Antibody Fv substitutions against acyl carrier protein

The target was acyl carrier protein from Sporadotrichida.

Target sequence (residues unprefixed): MVRHDGEYYADPMNVSERFIRLVALHDNVKDPSAVTLKSSFDQLHLNSLDISEILLAAEREFDLEISDDDCESFHSVNDVVEFLVRNFHTK

Starting Fv (heavy chain H:, light chain L:, each numbered sequentially): VH: EVQLVESGGGLVQPGGSLRLSCAASGFTFSNGYMSWVRQAPGKGLEWVANISRDGSEKYYLDSLKGRFTISRDNAKNSLYLQMNSLRAEDTAVYYCARLRIFRGGRFDPWGQGTLVTVSS VL: DIQMTQSPSSLSASVGDRVTITCRASQGNNFNLAWYQQKPGKAPKLLLYAANRLQSGVPSRFSGSGSGTDFTLTISSLQPEDFATYYCQQGGFSSATFGQGTKVEIK

The predicted pose of the binder on its target:
Amino acid sequence: MVRHDGEYYADPMNVSERFIRLVALHDNVKDPSAVTLKSSFDQLHLNSLDISEILLAAEREFDLEISDDDCESFHSVNDVVEFLVRNFHTK
Amino acid sequence: EVQLVESGGGLVQPGGSLRLSCAASGFTFSNGYMSWVRQAPGKGLEWVANISRDGSEKYYLDSLKGRFTISRDNAKNSLYLQMNSLRAEDTAVYYCARLRIFRGGRFDPWGQGTLVTVSS
Amino acid sequence: DIQMTQSPSSLSASVGDRVTITCRASQGNNFNLAWYQQKPGKAPKLLLYAANRLQSGVPSRFSGSGSGTDFTLTISSLQPEDFATYYCQQGGFSSATFGQGTKVEIK
Repeated sequence: MVRHDGEYYADPMNVSERFIRLVALHDNVKDPSAVTLKSSFDQLHLNSLDISEILLAAEREFDLEISDDDCESFHSVNDVVEFLVRNFHTK
Repeated sequence: EVQLVESGGGLVQPGGSLRLSCAASGFTFSNGYMSWVRQAPGKGLEWVANISRDGSEKYYLDSLKGRFTISRDNAKNSLYLQMNSLRAEDTAVYYCARLRIFRGGRFDPWGQGTLVTVSS
Repeated sequence: DIQMTQSPSSLSASVGDRVTITCRASQGNNFNLAWYQQKPGKAPKLLLYAANRLQSGVPSRFSGSGSGTDFTLTISSLQPEDFATYYCQQGGFSSATFGQGTKVEIK
């Protein structure tokens, strides 16, 4: 989807699919196919270290910086996807 | 402004118990990882315990495991340290601190500390 | 378990001096190292984290570097308010370890 300012912004579906893949590929996710936007990190049995590792992977995947305060506010997959959609810009 | 205020320190006999409290304000407490760090008089800093945002994950310095219990009450914006079977070597200033874990663990901010003295 | 060894244990310096403090970890090289300043009767204050990231509000004369197991805190021009004890720290979530401290005294 292209915004009025002339820059290309990430398709929300593409961001969702990419981040869900990062979560699903994490070592401590037992059922990758169960990961959805509605999944909370608690429902996936991910501890604080697991979440930190996933968010560092997201920084690399989307080439952006996540602040500590933003990182600590995320409780679900959708929380992160919403942040990524707002902040990720394609070249 | 974030503030952390410890209380509950004092003089206690060896073998006794004491419960420390830390009142937090200036941030969403339930988003914060929390810690206790101590410092014996004239000595360096020693980590005591960490607790996760919802209290489900707790970690302790190995030598304190079984004697000390970290807990939190998010409804009261409060962190606690229950200390049992106290020994002279537990004499220290105890600091409450917010633990940041993203990009490596670090403690910021710290409370002012509360003194625990374990002596006959 | 990770052990942290600071050098030196103490040093004397004059205002304006360049001061270097080192911290060696027994293992690890992921740049997850923090530095703290502590003055008598006060809580520690975070100076740097992730080896070289300056905490907000900390003067730019403080800098950090390091890789592998060896890390350095540098004060480029020592000021009167910098006389204090400095600690390094590694770990955080599942455990944490501080160095034994370095006392920086006026010469």

All structures were computed, so every effect on binding is a prediction rather than a measurement.

Trial 1. H:R103F replaced a CDR-H3 arginine that formed salt bridges with target E59, E65 and D68, lay against E65 and hydrogen-bonded to the I66 backbone. Predicted affinity fell sharply, and the starting design remained the incumbent. The variant could not be placed reliably on the target. Phenylalanine has neither a charge nor a side-chain hydrogen-bond donor, so it probably left this acidic patch without a partner.

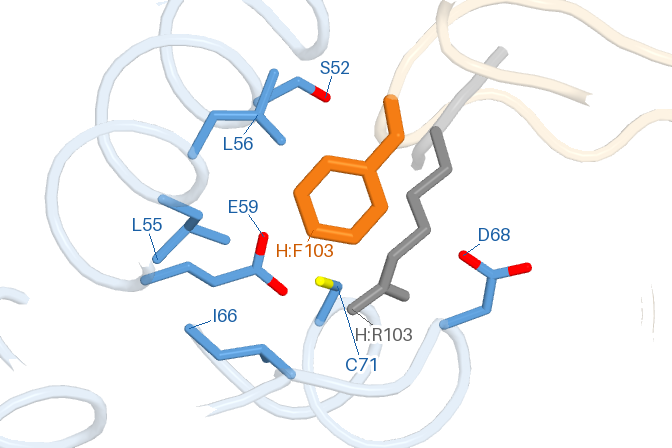
H:R103F with target S52, L55, L56, E59, I66, D68 and C71; close-ups show the old side chain in gray, the new one in orange and target residues in blue. Only one of the repeated predictions is pictured each time, with dashes for its possible hydrogen bonds; the description keeps to bonds found in a majority of the models.

Trial 2. H:R106D reversed the charge of a CDR-H3 residue that made a salt bridge with target D68. The variant was a much poorer predicted binder and was dropped. Its binding geometry was uncertain, but an aspartate here would likely turn attraction to D68 into repulsion.

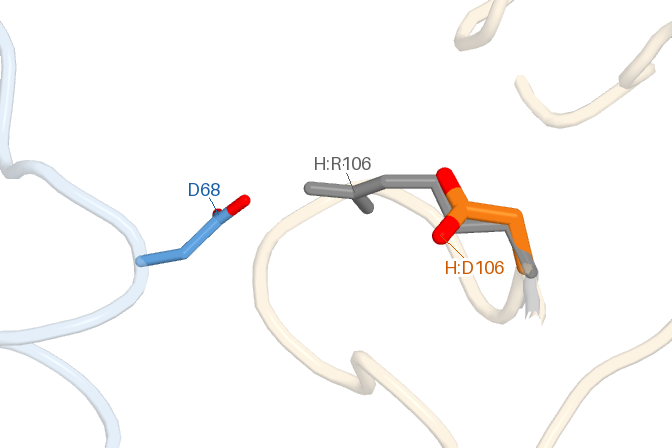
H:R106D, overlaid on the earlier design's pose, with target D68.

Trial 3. H:R53N shortened a CDR-H2 side chain that hydrogen-bonded to the backbone of target E72 and F74 and rested on H75. The modelled interaction got much stronger, and this variant became the incumbent. The asparagine only grazed H75. Elsewhere, H:R98 gained a salt bridge with D69, and L:F93 moved from S48 to N47 and L49. The long arginine may have prevented the other loops from settling against the target, at a cost greater than its hydrogen bonds were worth.

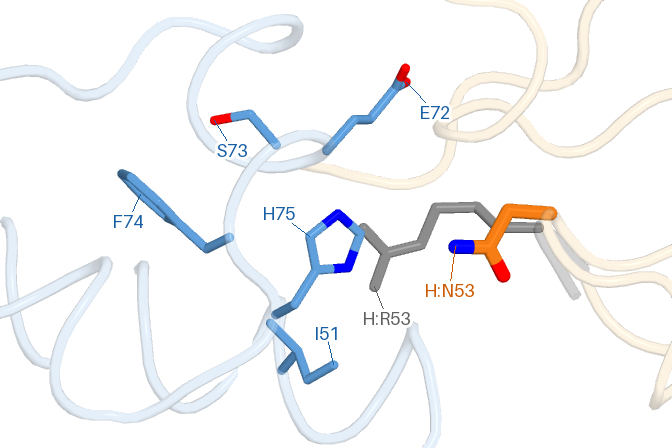
H:R53N with target I51, E72, S73, F74 and H75.

Trial 4. H:I101L exchanged the CDR-H3 isoleucine lying against target S48 for its isomer. This was predicted to impair binding, so the incumbent stood. Leucine made only glancing contact with S48 and S52. Isoleucine branches at the beta carbon, next to the backbone, whereas leucine branches one carbon further out, which suggests that shape mattered more here than hydrophobicity.

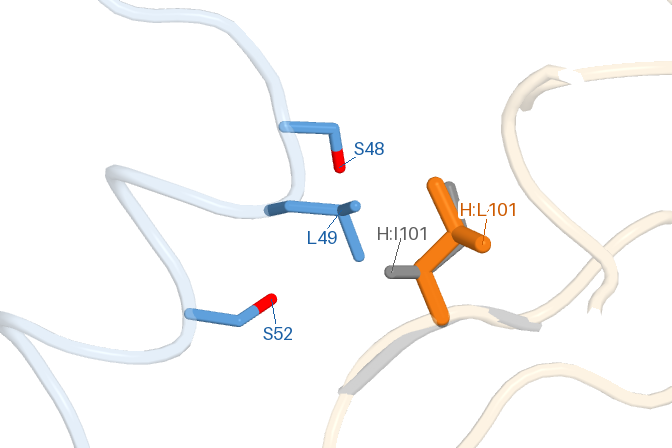
H:I101L with target S48, L49 and S52.

Trial 5. H:G105H added a side chain to a CDR-H3 glycine that had no consistent contact with the target. Predicted affinity fell steeply, and the glycine was retained. The histidine just brushed L49. Glycine permits backbone angles and tight spaces that other residues tolerate poorly, so the substitution may have disturbed the loop carrying H:R103 and H:R106.

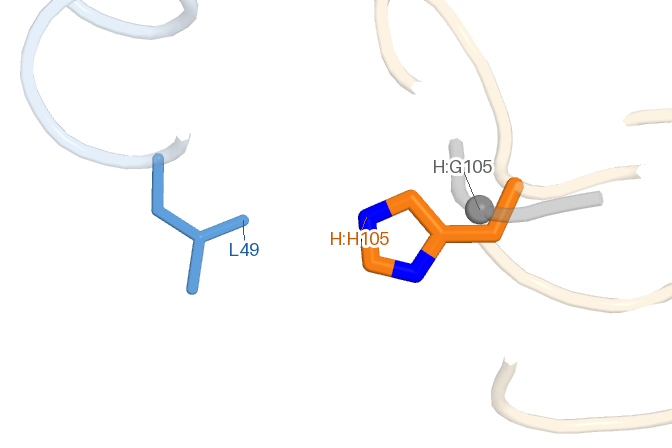
H:G105H with target L49.

Trial 6. H:G32A added a methyl group in CDR-H1, where the glycine made slight contact with target E72. The substitution was expected to enhance affinity, and it joined H:R53N in the incumbent. Alanine likewise scarcely reached E72. In CDR-H3, H:R100 gained packing against D68 and H:I101 against L49, while H:R98 lost its salt bridges with D69 and E72 and H:F102 lost contact with D68. This mixed exchange gave no clear explanation, although alanine may have stiffened CDR-H1 or adjusted its fit against CDR-H3.

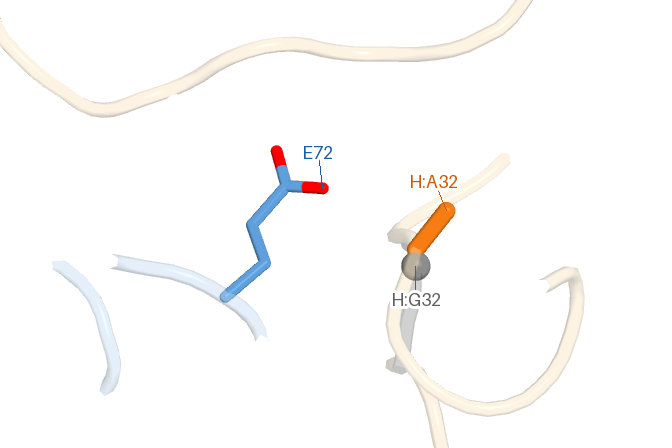
H:G32A with target E72.

Trial 7. H:G105H was applied to the new incumbent, in which the glycine still had no stable target contact. The modelled interaction got weaker, and the variant was set aside. Histidine found no lasting partner, and H:I101 lost its contact with L49. A penalty in both backgrounds, though smaller here, supported the idea that this glycine served the shape of the loop.

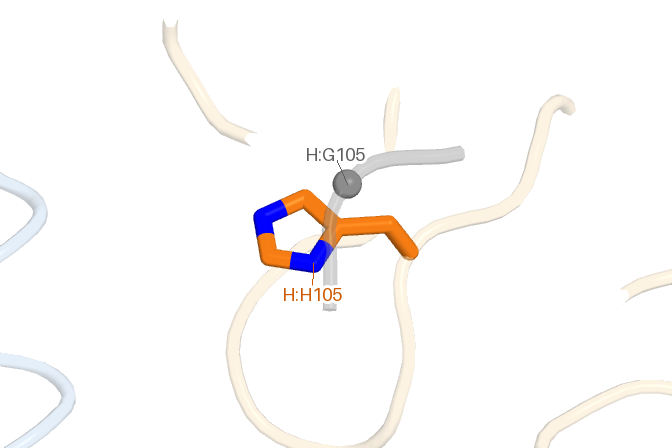
H:G105H, with no target residue near enough to draw.

Trial 8. L:F31I replaced a CDR-L1 phenylalanine that did not consistently touch the target. Predicted affinity was about the same, and the incumbent was kept. Isoleucine also stayed clear of the target, which probably explained why the ring was dispensable.

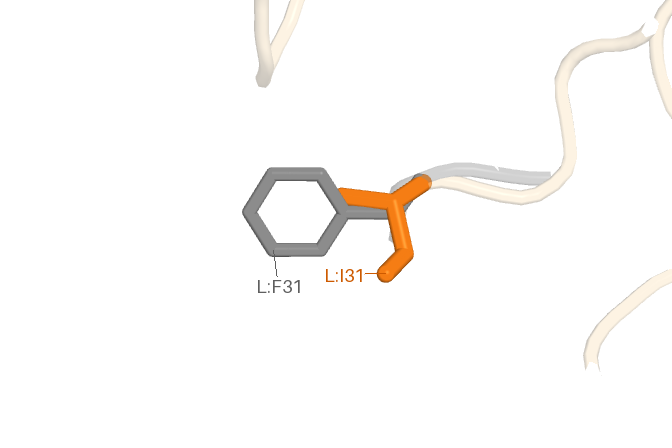
L:F31I, with no target residue close enough to be shown.

Trial 9. H:F102L removed the CDR-H3 aromatic ring that nestled against target S52, L55, L56, E59, I66 and C71. It was predicted to impair binding severely and was not carried forward. Leucine kept contact with S52, L56, I66 and C71 but lost L55 and E59, and H:I101 came away from L49. The smaller side chain apparently could not fill this largely hydrophobic site as the broad, flat ring did.

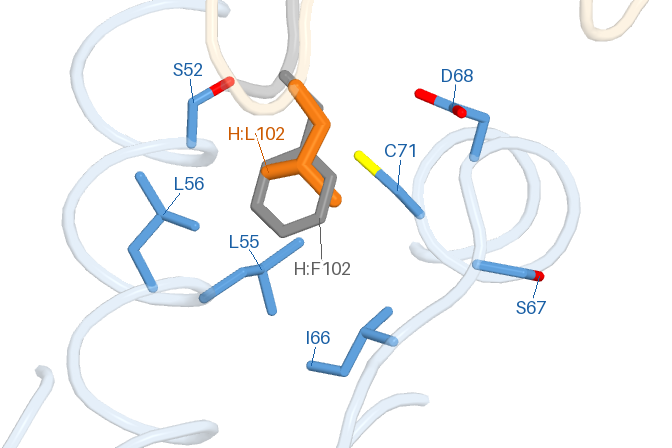
H:F102L with target S52, L55, L56, I66, S67, D68 and C71.

Trial 10. H:R103F was repeated in the current incumbent, where the arginine formed a salt bridge with target E59 and a hydrogen bond to the I66 backbone. The result was a far poorer predicted binder, and the arginine stayed. Again no dependable pose emerged. Even without the earlier bridges to E65 and D68, the arginine's charge and hydrogen bonding seemed to be something an aromatic ring could not replace.

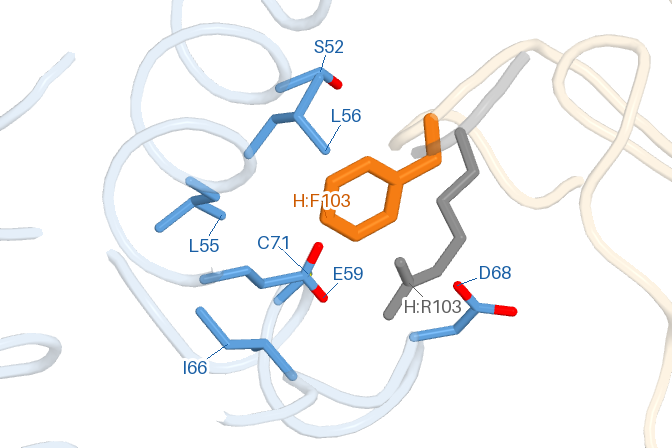
H:R103F with target S52, L55, L56, E59, I66, D68 and C71.

Trial 11. L:N30K put a positive charge at a CDR-L1 position with no persistent target contact. The modelled interaction was essentially unchanged, leaving the incumbent in place. Lysine did not engage the target either. Added positive charge presumably offered little when it had no carboxylate to pair with.

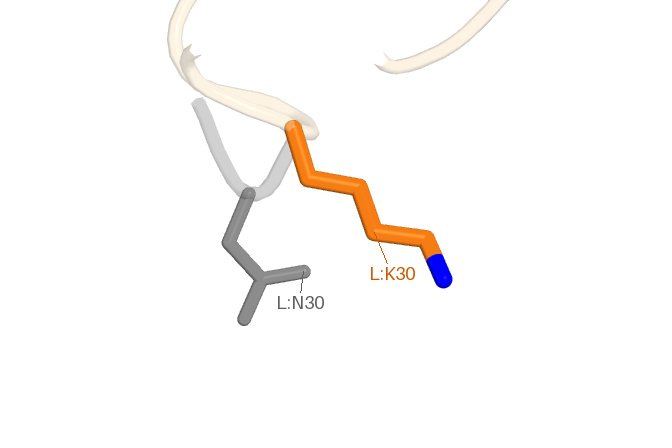
L:N30K, with no target residue near enough to draw.

Trial 12. L:F93Y added a hydroxyl to the CDR-L3 ring that rested on target N47 and L49. Predicted affinity held roughly level, and the substitution was not adopted. Tyrosine preserved those contacts and also reached S48, while H:I101 lost its packing against L49. The gain and loss may have cancelled, or the ring common to both residues may have been all this position needed.

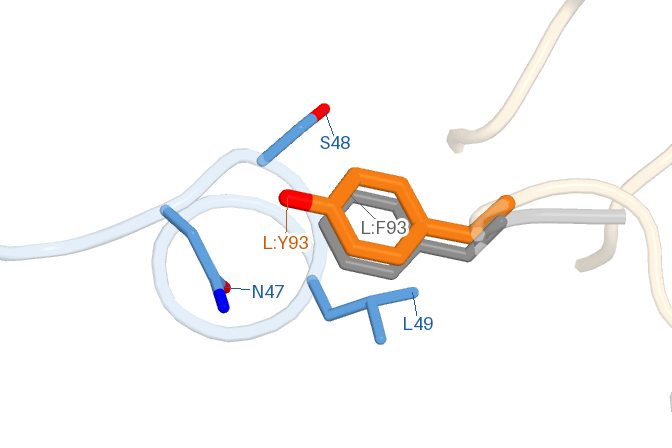
L:F93Y with target N47, S48 and L49.

Trial 13. H:I101T put a smaller, polar residue in place of the isoleucine that now contacted target S48 and L49. It was expected to leave affinity about the same, so the incumbent did not change. Threonine lay against S48 and hydrogen-bonded to it, but the L49 contact went, as did that of H:F102 with E59. The hydrogen bond may have offset the lost packing. Threonine also shares isoleucine's beta branching, which could explain why it was tolerated where leucine had not been.

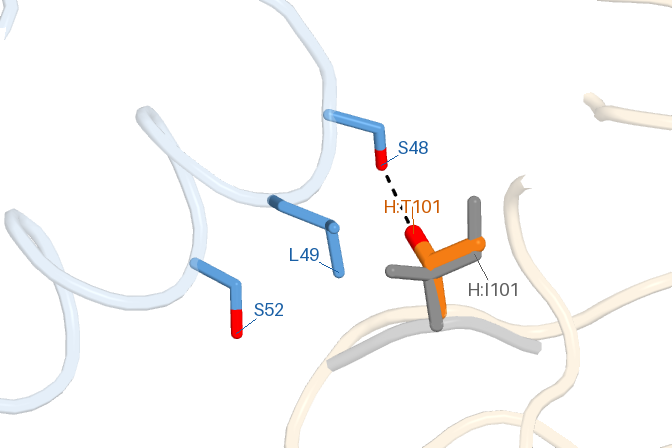
H:I101T with target S48, L49 and S52.

Trial 14. H:I101L was tried with H:G32A present and the isoleucine touching target S48 and L49. Predicted affinity fell, and isoleucine was retained. Leucine packed against S48, its backbone hydrogen-bonded to S52, and L:F31 picked up L49. However, the leucine itself did not hold L49, and contacts were lost between H:Y33 and S48, H:F102 and E59, and L:F93 and N47. Moving the branch point seemed to unsettle the surrounding packing by more than the new contacts repaid.

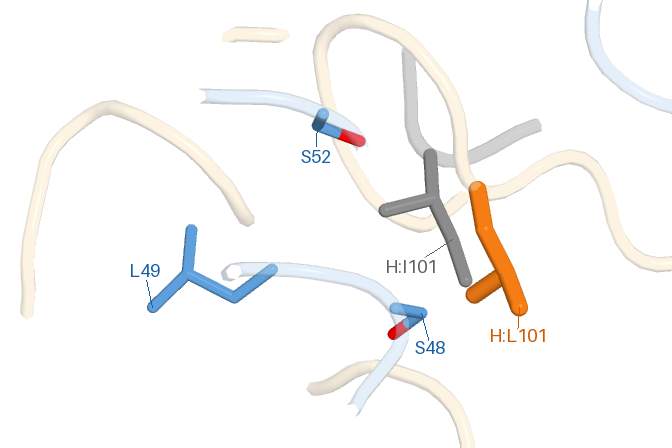
H:I101L with target S48, L49 and S52.

Trial 15. H:F102I placed a branched aliphatic side chain where the ring met target S52, L55, L56, E59, I66 and C71. The modelled interaction got far weaker, and the incumbent stood. Isoleucine contacted I51, S52 and C71, and the Fv shifted on the target. H:N31 moved from E72 to S73, and H:R103 gained a salt bridge with D68 and a backbone hydrogen bond to S52. H:Y33 left S48, and H:D54 moved away from the like-charged D42. Together with the leucine result, this suggested that the site needed phenylalanine's size and shape, and that new polar contacts could not compensate.

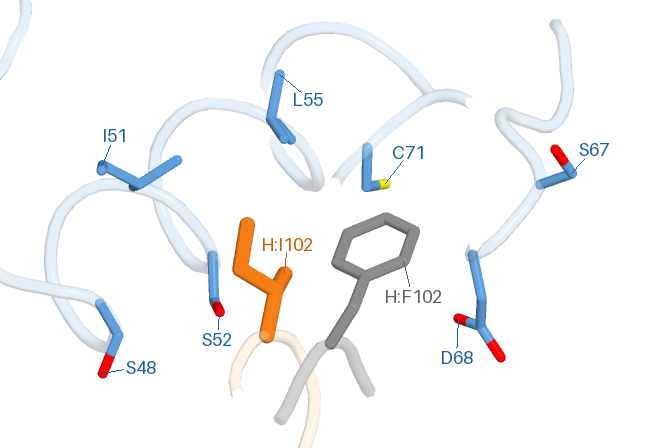
H:F102I with target S48, I51, S52, L55, S67, D68 and C71.

Trial 16. H:D54N neutralized a CDR-H2 aspartate that sat near the negative charge of target D42. The variant was neither a clearly better nor a clearly poorer predicted binder, and it was not kept. Asparagine made only marginal contact with D42. The repulsion it removed had probably been weak, perhaps because solvent would screen it.

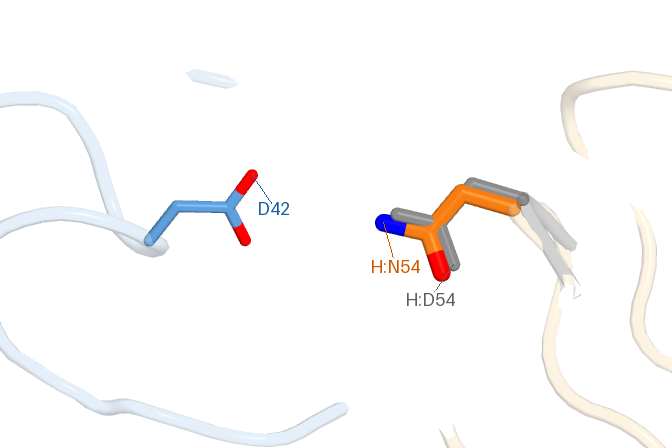
H:D54N with target D42.

The best design overall was H:R53N + H:G32A, a far better predicted binder than the start, with a confidently modelled interface.

Final Fv sequence: VH: EVQLVESGGGLVQPGGSLRLSCAASGFTFSNAYMSWVRQAPGKGLEWVANISNDGSEKYYLDSLKGRFTISRDNAKNSLYLQMNSLRAEDTAVYYCARLRIFRGGRFDPWGQGTLVTVSS VL: DIQMTQSPSSLSASVGDRVTITCRASQGNNFNLAWYQQKPGKAPKLLLYAANRLQSGVPSRFSGSGSGTDFTLTISSLQPEDFATYYCQQGGFSSATFGQGTKVEIK

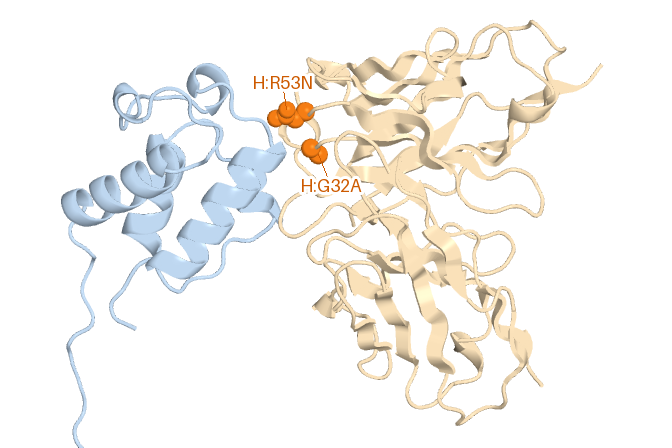
The whole final complex, with the target in pale blue, the binder in pale orange and the side chains changed by H:R53N + H:G32A as orange spheres.

The predictions favored a binder that met the target's hydrophobic patch with an aromatic ring and its nearby acidic residues with arginines, all presented by CDR-H3. H:F102 covered the site around L55, L56, I66 and C71. H:R103 paired with E59 and the I66 backbone, and H:R106 with D68. H:R100 bridged to D69 and E72, although it was never varied, and neither were H:N31 against E72 or H:Y33 against S48.

Around that core, the models favored a beta-branched residue at H:101 beside S48, either isoleucine or threonine, and glycine at H:105. Phenylalanine and tyrosine served about equally at L:93, against N47 and L49. Both gains in predicted affinity came from residues that hardly touched the target afterwards, asparagine at H:53 and alanine at H:32, which may have helped the rest of the interface to seat.

The predictions argued against leucine or isoleucine at H:102, phenylalanine at H:103, aspartate at H:106, leucine at H:101 and histidine at H:105. The substitutions tried at L:30 and L:31, and neutralizing H:D54, brought no appreciable change in predicted binding.